# Mutations in a nanobody designed against a Bacillaceae N-acetyltransferase family protein

Target, an N-acetyltransferase family protein from Bacillaceae: MSVYVSQKSNGKGIGSTLLQHLIEVSEKNGYWMLQGGIFPENTRSLLLHKKCGFREVGRRERIGKMDGVWRDTILVERRSSKVGIT

Starting nanobody (both chains are numbered sequentially): QVQLVESGGGLVQAGGSLRLSCAASGRTFGIIIMGWFRQAPGKEREFVAAILVKEDETYYADSVKGRFTISRDNAKNTVYLQMNSLKPEDTAVYYCAAIFLPGSGSVFFYQLYWGQGTQVTVSS

Computed backbone of the complex, before any changes:
């Protein structure tokens, strides 16, 4: 999985509504695992993902370069309870 | 590698209409959701509307339901936000967003992309 890349984003995260729809769409399309990378300083996004059933897997050190700076990300993931059961 | 470019913002009188566009370019296969958010000065960015690309289902914030319509041009990886009956409260920078599920198999690392934003100002 590659580190996230954003086109001149202003640092905002996915938001609660969009994350809920992403989960629904992923399950409708047969995906049993969603993963995301979140900058460690984005504590609001980390909390939001946790509330939506993601778990923090670990910190990936300097996994990607953005604007000339190597960045860490926190790997989060959600295992579906509906897809990929049997 | 995905670029989102918004257009169509501007100044409009209350009660008027505007149509925003967001064109996605680059490696656009795998986009599964496109949508719009807005941010007024001093406020947090808030959800406005989204469209599920494969399912063609639409969702709206309560504050815009009935006045705004999101739509998509299947051939061009472009989404539109038709904004009718505009109110001064709709004044904000409007951002396009796309969620990307690249890859193969059934384990996916989602990617979120934002545009640079387009200003909408509604005067009374």
């Amino acid at each position: 999985m590659s580190v996230y890349v954003s086109q001149k984003s202003n640092g905002k995260g996915i938001g609660s509504t969009l994350l809920q729809h992403l989960i629904e769409v992923s399950e409708k399309n047969g995906y049993w695992m969603l993963q995301g990378g979140i900058f460690p300083e984005n504590t609001r996004s980390l909390l939001l993902h946790k509330k939506c059933g993601f778990r923090e897997v670990g910190r990936r050190e300097r996994i990607g370069k953005m604007d000339g700076v190597w960045r860490d990300t926190i790997l989060v993931e959600r295992r579906s309870s509906k897809v990929g059961i049997t | 590698q995905v670029q989102l470019v918004e257009s169509g913002g501007g100044l409009v009188q209350a009660g008027g209409s505007l149509r925003l566009s967001c064109a996605a370019s680059g490696r656009t296969f795998g986009i599964i959701i496109m949508g719009w958010f807005r941010q007024a000065p001093g406020k947090e960015r808030e959800f406005v509307a989204a469209i599920l690309v494969k399912e063609d289902e639409t969702y709206y914030a309560d504050s815009v339901k009935g006045r705004f319509t999101i739509s998509r041009d299947n051939a061009k990886n472009t989404v539109y936000l038709q904004m009718n009956s505009l109110k001064p409260e709709d004044t904000a920078v409007y951002y396009c967003a796309a969620i990307f599920l690249p890859g193969s198999g059934s384990v996916f690392f989602y990617q979120l992309y934002w545009g640079q934003g387009t200003q909408v100002t509604v005067s009374s």

All structures and outcomes here were computed, so "stronger" and "weaker" refer to predictions rather than measured affinities.

## Phe109→Tyr

Phe109→Tyr, in the binder's CDR3, left predicted binding about the same, and the starting design was kept. Phenylalanine lay against the target's Met1, Leu75 and the strand from Gln35 to Gly37. Tyrosine kept much of this packing, traded Met1 for Val3 and hydrogen-bonded to the Gly37 backbone, with no net benefit.

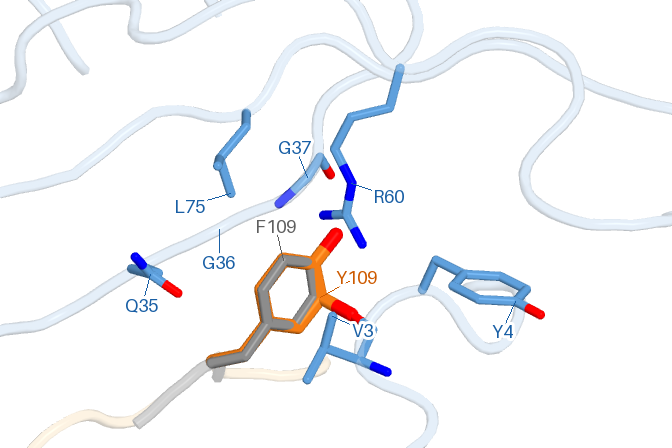
Binder Phe109→Tyr near target Gln35, Gly37 and Leu75, with the old side chain gray, the new one orange and target residues blue. Each close-up shows one of several predicted models, with close polar atoms joined by dashes; a bond that most other predictions lack is treated as absent in the text.

## Ser106→Gly

With Ser106→Gly in CDR3, predicted binding was stronger, and this became the best design so far. Serine rested on target Trp32 and formed a backbone hydrogen bond with it. Glycine gave up the packing but extended the backbone bonding to target Gly30 and Met33. The loop may have settled more closely along the target's main chain.

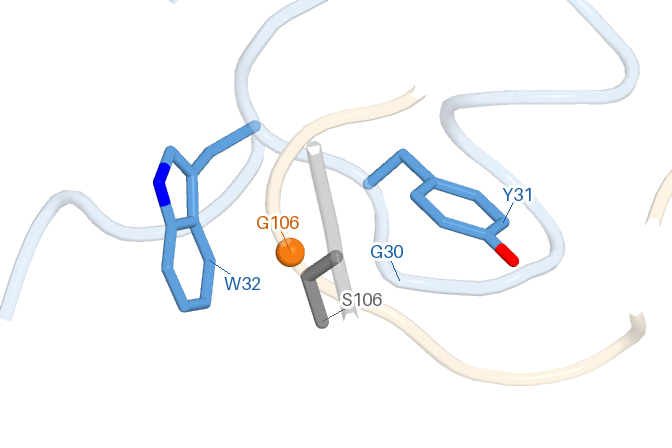
Binder Ser106→Gly beside target Gly30, Tyr31 and Trp32.

## Gln111→Tyr

The predicted effect of Gln111→Tyr was positive, and the mutation was carried forward. This CDR3 glutamine had no stable target contact in the best design so far, and tyrosine only grazed the target loop from Tyr4 to Ser6. In CDR2, however, Glu55 gained a hydrogen bond to target Asn29, and Glu57 a salt bridge with target Lys28. Although some other contacts were lost, the benefit may have been indirect.

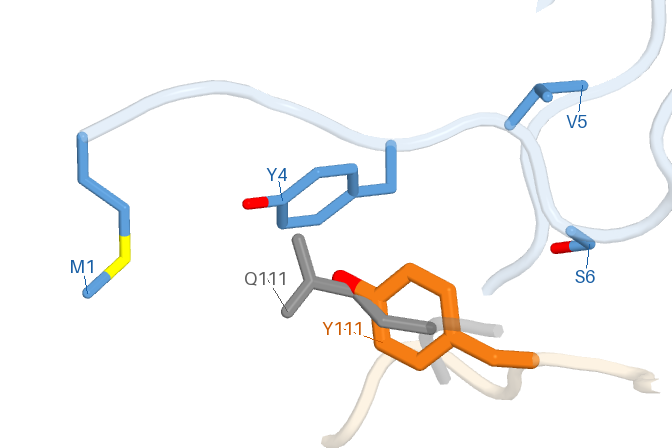
Binder Gln111→Tyr near target Tyr4, Val5 and Ser6.

## Leu101→Ile + Gly106→His

The CDR3 pair Leu101→Ile + Gly106→His was predicted to weaken binding greatly and was dropped. Leucine had packed against target Tyr31, which isoleucine hardly reached. Histidine preserved the backbone bonds to target Trp32 and Met33 and leaned on Trp32, while binder Phe109 lost target Tyr4 and Val5. This mutant alone could not show which mutation was responsible.

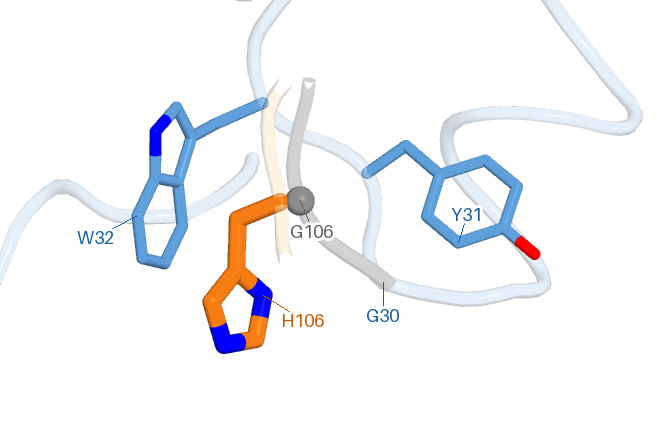
Binder Gly106→His, one of the two mutations, beside target Gly30, Tyr31 and Trp32.

## Phe109→Tyr, with Gly106 and Tyr111 present

In this background, Phe109→Tyr made predicted binding much weaker and was not kept. Phenylalanine by now also touched target Tyr4, Val5 and Ser6. Tyrosine lost these and Gly37, and the neighboring binder Tyr110 lost its hydrogen bonds to target Ser6 and Gln7. A hydroxyl tolerated earlier apparently fitted poorly once the target loop lay against this ring.

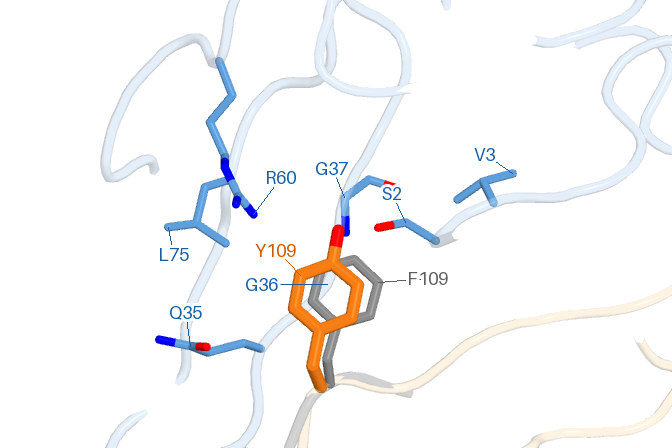
Binder Phe109→Tyr near target Val3, Gln35, Gly37 and Leu75.

## Ile99→Leu

Ile99→Leu had a large negative predicted effect, so isoleucine stayed. Both side chains at this CDR3 position touched target Ile14, Leu18 and Leu22, so the contacts did not explain the loss. The two isomers branch at different carbons, and that shape may have mattered in this hydrophobic patch.

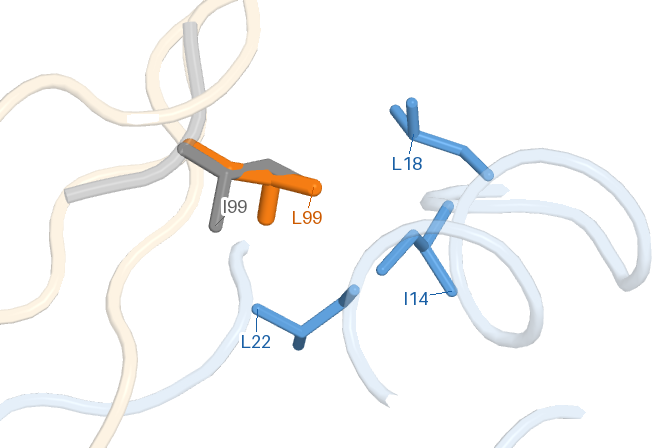
Binder Ile99→Leu among target Ile14, Leu18 and Leu22.

## Ser104→Ala

Predicted binding was essentially unchanged by Ser104→Ala, which was not adopted. The CDR3 serine only brushed target Tyr31, and alanine made no lasting contact, suggesting that the hydroxyl contributed little.

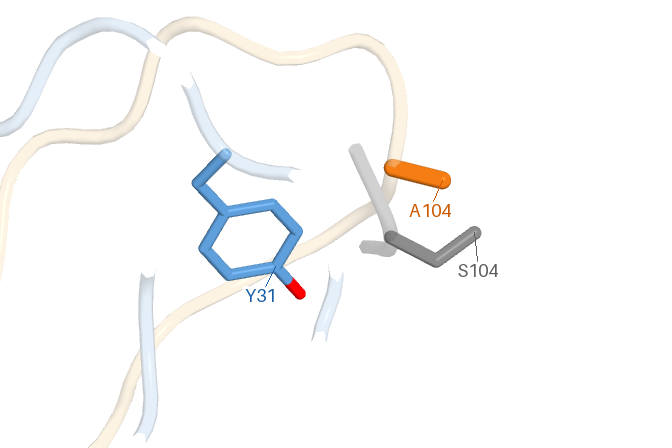
Binder Ser104→Ala near target Tyr31.

## Gly103→Trp

Gly103→Trp was predicted to weaken binding sharply, and glycine was retained. The CDR3 glycine's backbone had hydrogen-bonded to target Tyr31, whereas tryptophan packed against that residue instead. Farther along the binder, Phe109 lost target Tyr4 and Val5, and Tyr110 its bond to target Ser6. The bulky indole may have disturbed the seating of the whole loop.

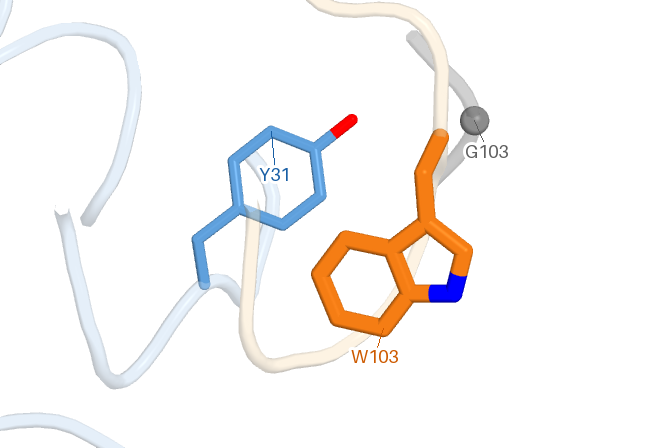
Binder Gly103→Trp beside target Tyr31.

## Tyr110→Phe

For Tyr110→Phe, the predicted effect was strongly negative, and the mutant was discarded. This CDR3 tyrosine packed against target residues including Ile14, Leu22 and Leu34, hydrogen-bonded to Gln7 and His49, and bonded through its backbone to Ser6 and Gln35. With phenylalanine, the complex could not be modelled reliably. Since only the hydroxyl was removed, its hydrogen bonding was probably an important anchor.

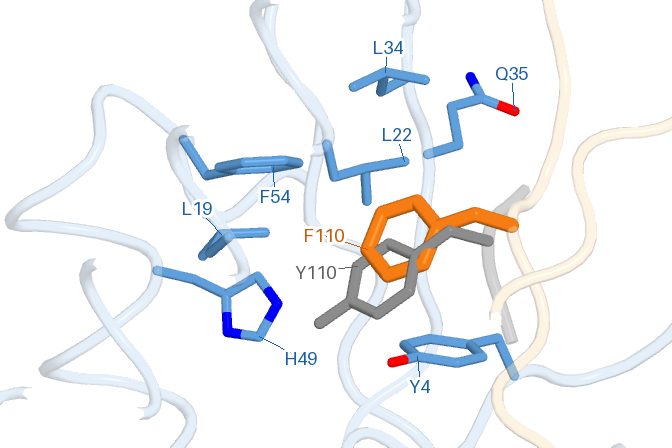
Binder Tyr110→Phe with target Leu22, Leu34, Gln35 and His49.

## Val107→Ile + Phe108→Gly

Val107→Ile + Phe108→Gly made predicted binding much stronger, and this CDR3 double mutant became the best design so far. Isoleucine kept valine's packing on target Met33 and Gln35, though not on Trp32. Glycine kept the backbone bonds to Met33 and Gln35 while giving up phenylalanine's contact with target Tyr31.

The backbones of binder Pro102 and Gly105 now bonded to Tyr31, and binder Leu101 reached target Ser26. Removing the ring may have let the loop close around Tyr31, but neither mutation was tested alone.

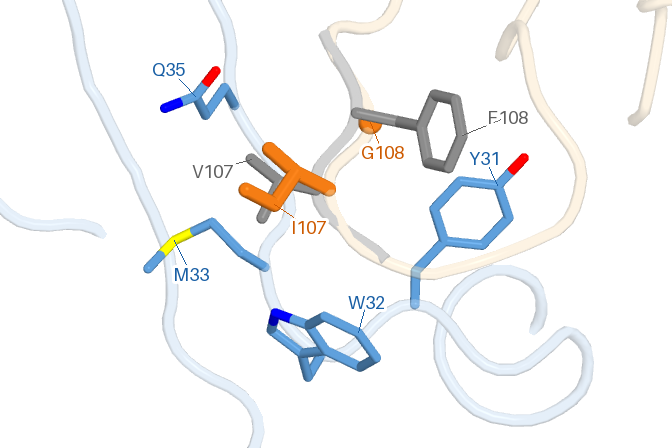
Binder Val107→Ile + Phe108→Gly alongside target Tyr31, Trp32, Met33 and Gln35.

## Ile107→Tyr

The predicted effect of Ile107→Tyr was neutral, and isoleucine remained. Tyrosine still lay on target Met33 but lost Gln35, while the binder's framework Tyr95 picked up target Lys12. Position 107 seemed to have room for a larger side chain without gaining from it.

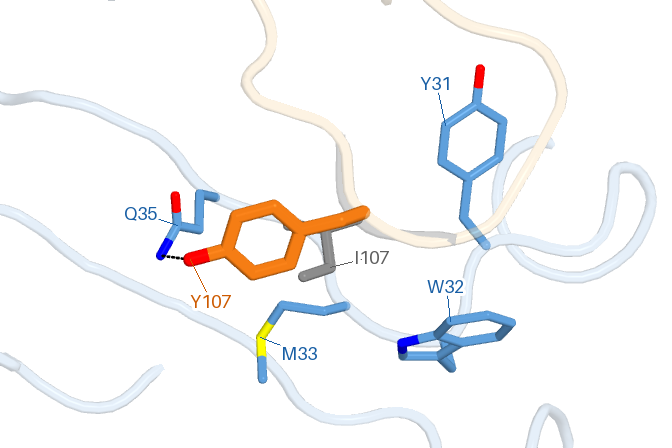
Binder Ile107→Tyr near target Met33 and Gln35.

## Gly103→Val

Gly103→Val scarcely changed predicted binding and was set aside. Glycine's backbone bond to target Tyr31 gave way to a marginal contact, and binder Gly105 and Gly106 lost bonds to target Tyr31 and Gly30, respectively. Those bonds were apparently dispensable here. Valine's smaller size may explain why it fared better than tryptophan, although the background had also changed.

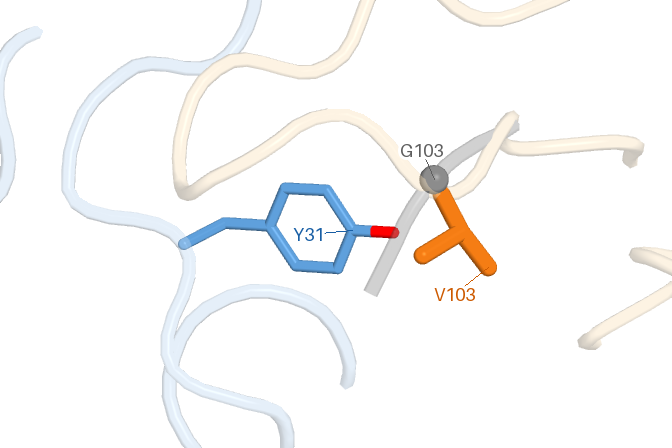
Binder Gly103→Val beside target Tyr31.

## Gly105→Glu + Gly106→His

Together, Gly105→Glu + Gly106→His left predicted binding about level, and neither was kept. Position 105 in CDR3 lost its backbone bond to target Tyr31, and glutamate found no stable partner. Histidine maintained hydrogen bonding with target Gly30, Trp32 and Met33 and added packing on Trp32. Its tolerance here cast suspicion on Leu101→Ile in the earlier pair, though the differing backgrounds left this uncertain.

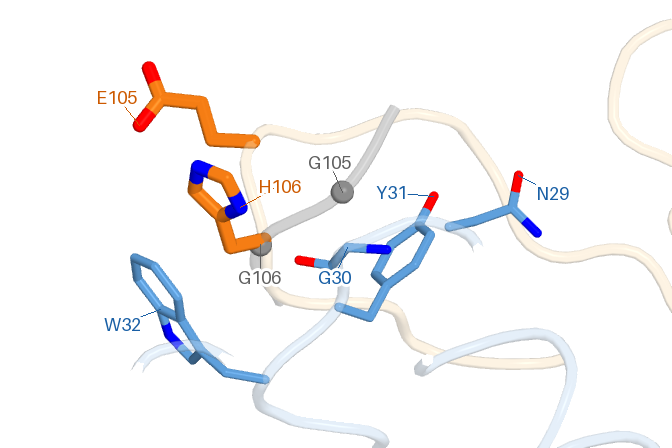
Binder Gly105→Glu + Gly106→His near target Asn29, Gly30, Tyr31 and Trp32.

## Leu101→Arg + Gly105→Ile

Predicted binding was far weaker with Leu101→Arg + Gly105→Ile, and the pair was rejected. Leucine had nestled against target Ser26, Tyr31 and Leu34, and glycine's backbone had bonded to Tyr31. The mutant gave no trustworthy binding pose. Placing a charge in leucine's largely nonpolar site was a plausible cause, but a branched residue at 105 could also have strained the loop.

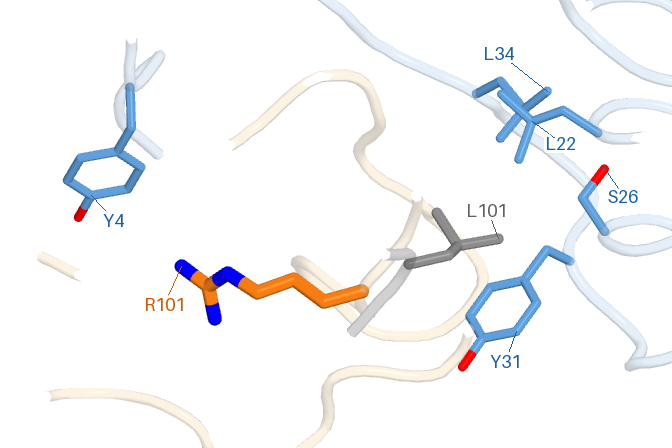
Binder Leu101→Arg, one of the two mutations, among target Ser26, Tyr31 and Leu34.

## Ile33→Met

Ile33→Met, in CDR1, had no appreciable predicted effect and was not carried forward. Isoleucine covered His21, Leu22 and Val25 on a target helix. Methionine kept the first two and exchanged Val25 for Leu18, so one hydrophobic side chain seemed to serve as well as the other.

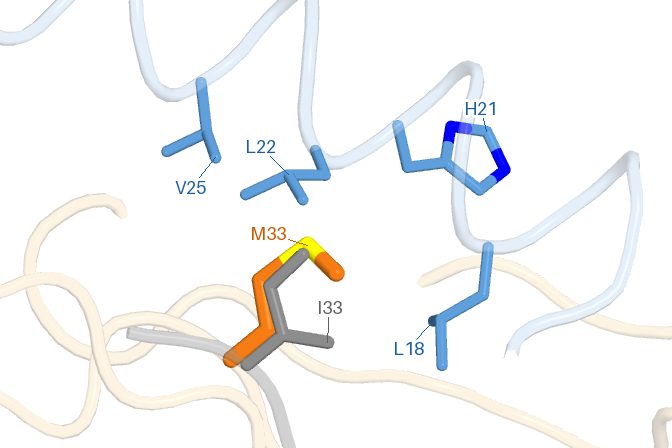
Binder Ile33→Met against target Leu18, His21, Leu22 and Val25.

## Gly108→Gln

With Gly108→Gln, predicted binding held steady, and glycine was kept. The backbone bonds to target Met33 and Gln35 persisted, and glutamine added packing on target Tyr31. Meanwhile, binder Leu101 lost target Ser26 and Leu34, and binder Pro102 its bond to Tyr31. These changes may have offset one another; in any case, glycine was not required at 108.

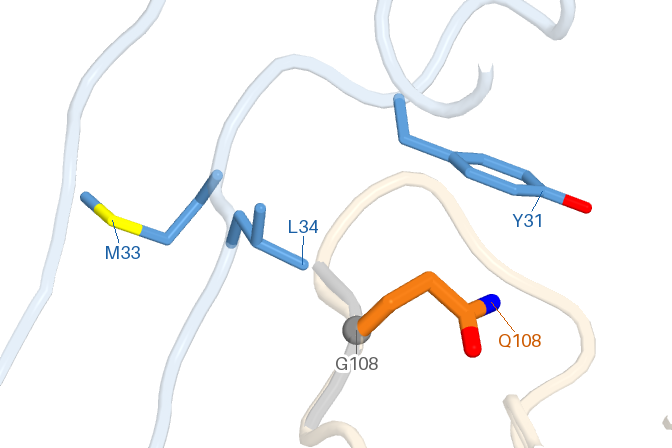
Binder Gly108→Gln near target Tyr31, Met33 and Leu34.

## Gly106→Met

Gly106→Met was predicted neither to strengthen nor to weaken binding, so the best design so far stood. Methionine retained the backbone bonds to target Gly30, Trp32 and Met33 and added contact with Trp32. As with histidine, this suggested that backbone pairing mattered more here than the absence of a side chain.

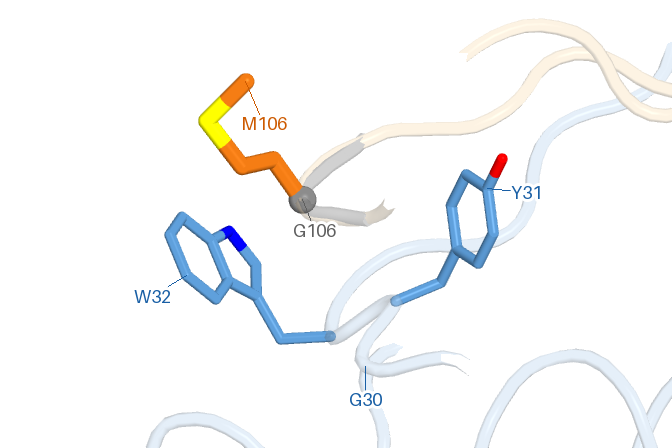
Binder Gly106→Met beside target Gly30, Tyr31 and Trp32.

## Ile107→Leu + Tyr110→Asn

Ile107→Leu + Tyr110→Asn had a strongly negative predicted effect and was discarded. Leucine packed on target Met33 and Gln35 as isoleucine had, but asparagine held none of tyrosine's contacts. The binder shifted, and its Ile33 and Phe37 lost target Leu22 and Leu18, respectively. Given the result with phenylalanine, losing Tyr110 was the likelier cause, though this pair did not isolate it.

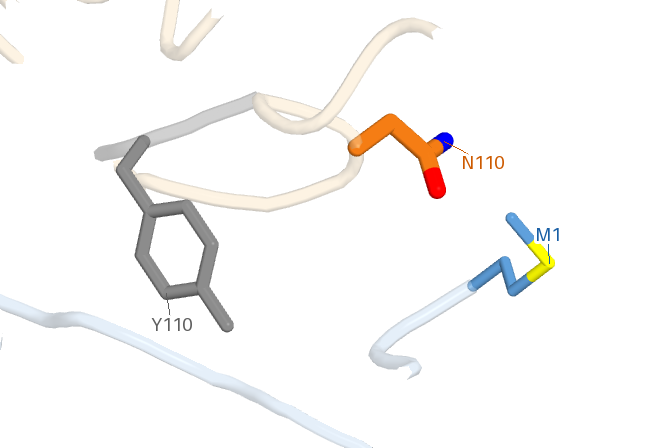
Binder Tyr110→Asn, one of the two mutations, with target Met1 drawn and the previous binder superimposed on the new pose.

## The resulting design

The best design overall carried Ser106→Gly + Val107→Ile + Phe108→Gly + Gln111→Tyr, all in CDR3. Its predicted binding was much stronger than that of the starting nanobody, and its interface was modelled with confidence.

Final sequence: QVQLVESGGGLVQAGGSLRLSCAASGRTFGIIIMGWFRQAPGKEREFVAAILVKEDETYYADSVKGRFTISRDNAKNTVYLQMNSLKPEDTAVYYCAAIFLPGSGGIGFYYLYWGQGTQVTVSS

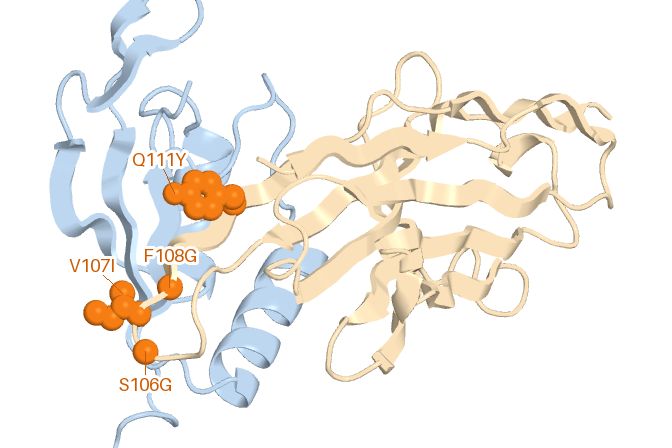
The whole final complex, with the target pale blue, the binder pale orange and side chains that differ from the start as orange spheres.

## What the predictions favor against this target

The predictions favored a CDR3 whose backbone, at positions 106, 108 and 110, paired with the target from Gly30 to Gln35. Glycine served well at 106 and 108, but methionine and glutamine, respectively, were tolerated, as were isoleucine and tyrosine at 107. Tyrosine was preferred to glutamine at 111 despite little direct contact.

The demanding binder positions were 99, 109, 110 and probably 101. Position 110 called for tyrosine, combining a ring against target Ile14 and Leu22 with hydrogen bonds to Gln7 and His49. Phenylalanine suited 109, over target Gly36, Gly37 and Leu75. Isoleucine suited 99, against target Ile14, Leu18 and Leu22. Leucine was the safest choice at 101, beside target Tyr31, although its replacements were tested only in pairs.

Outside CDR3, either isoleucine or methionine at binder position 33 covered the target helix. Binder Glu44 and Glu57 formed salt bridges with target Arg44 and Lys28, but their importance was untested.

The predictions argued against tryptophan at 103, against replacing Tyr110, and against assuming that conservative mutations are safe: an added hydroxyl at 109 or a moved branch at 99 could greatly weaken predicted binding.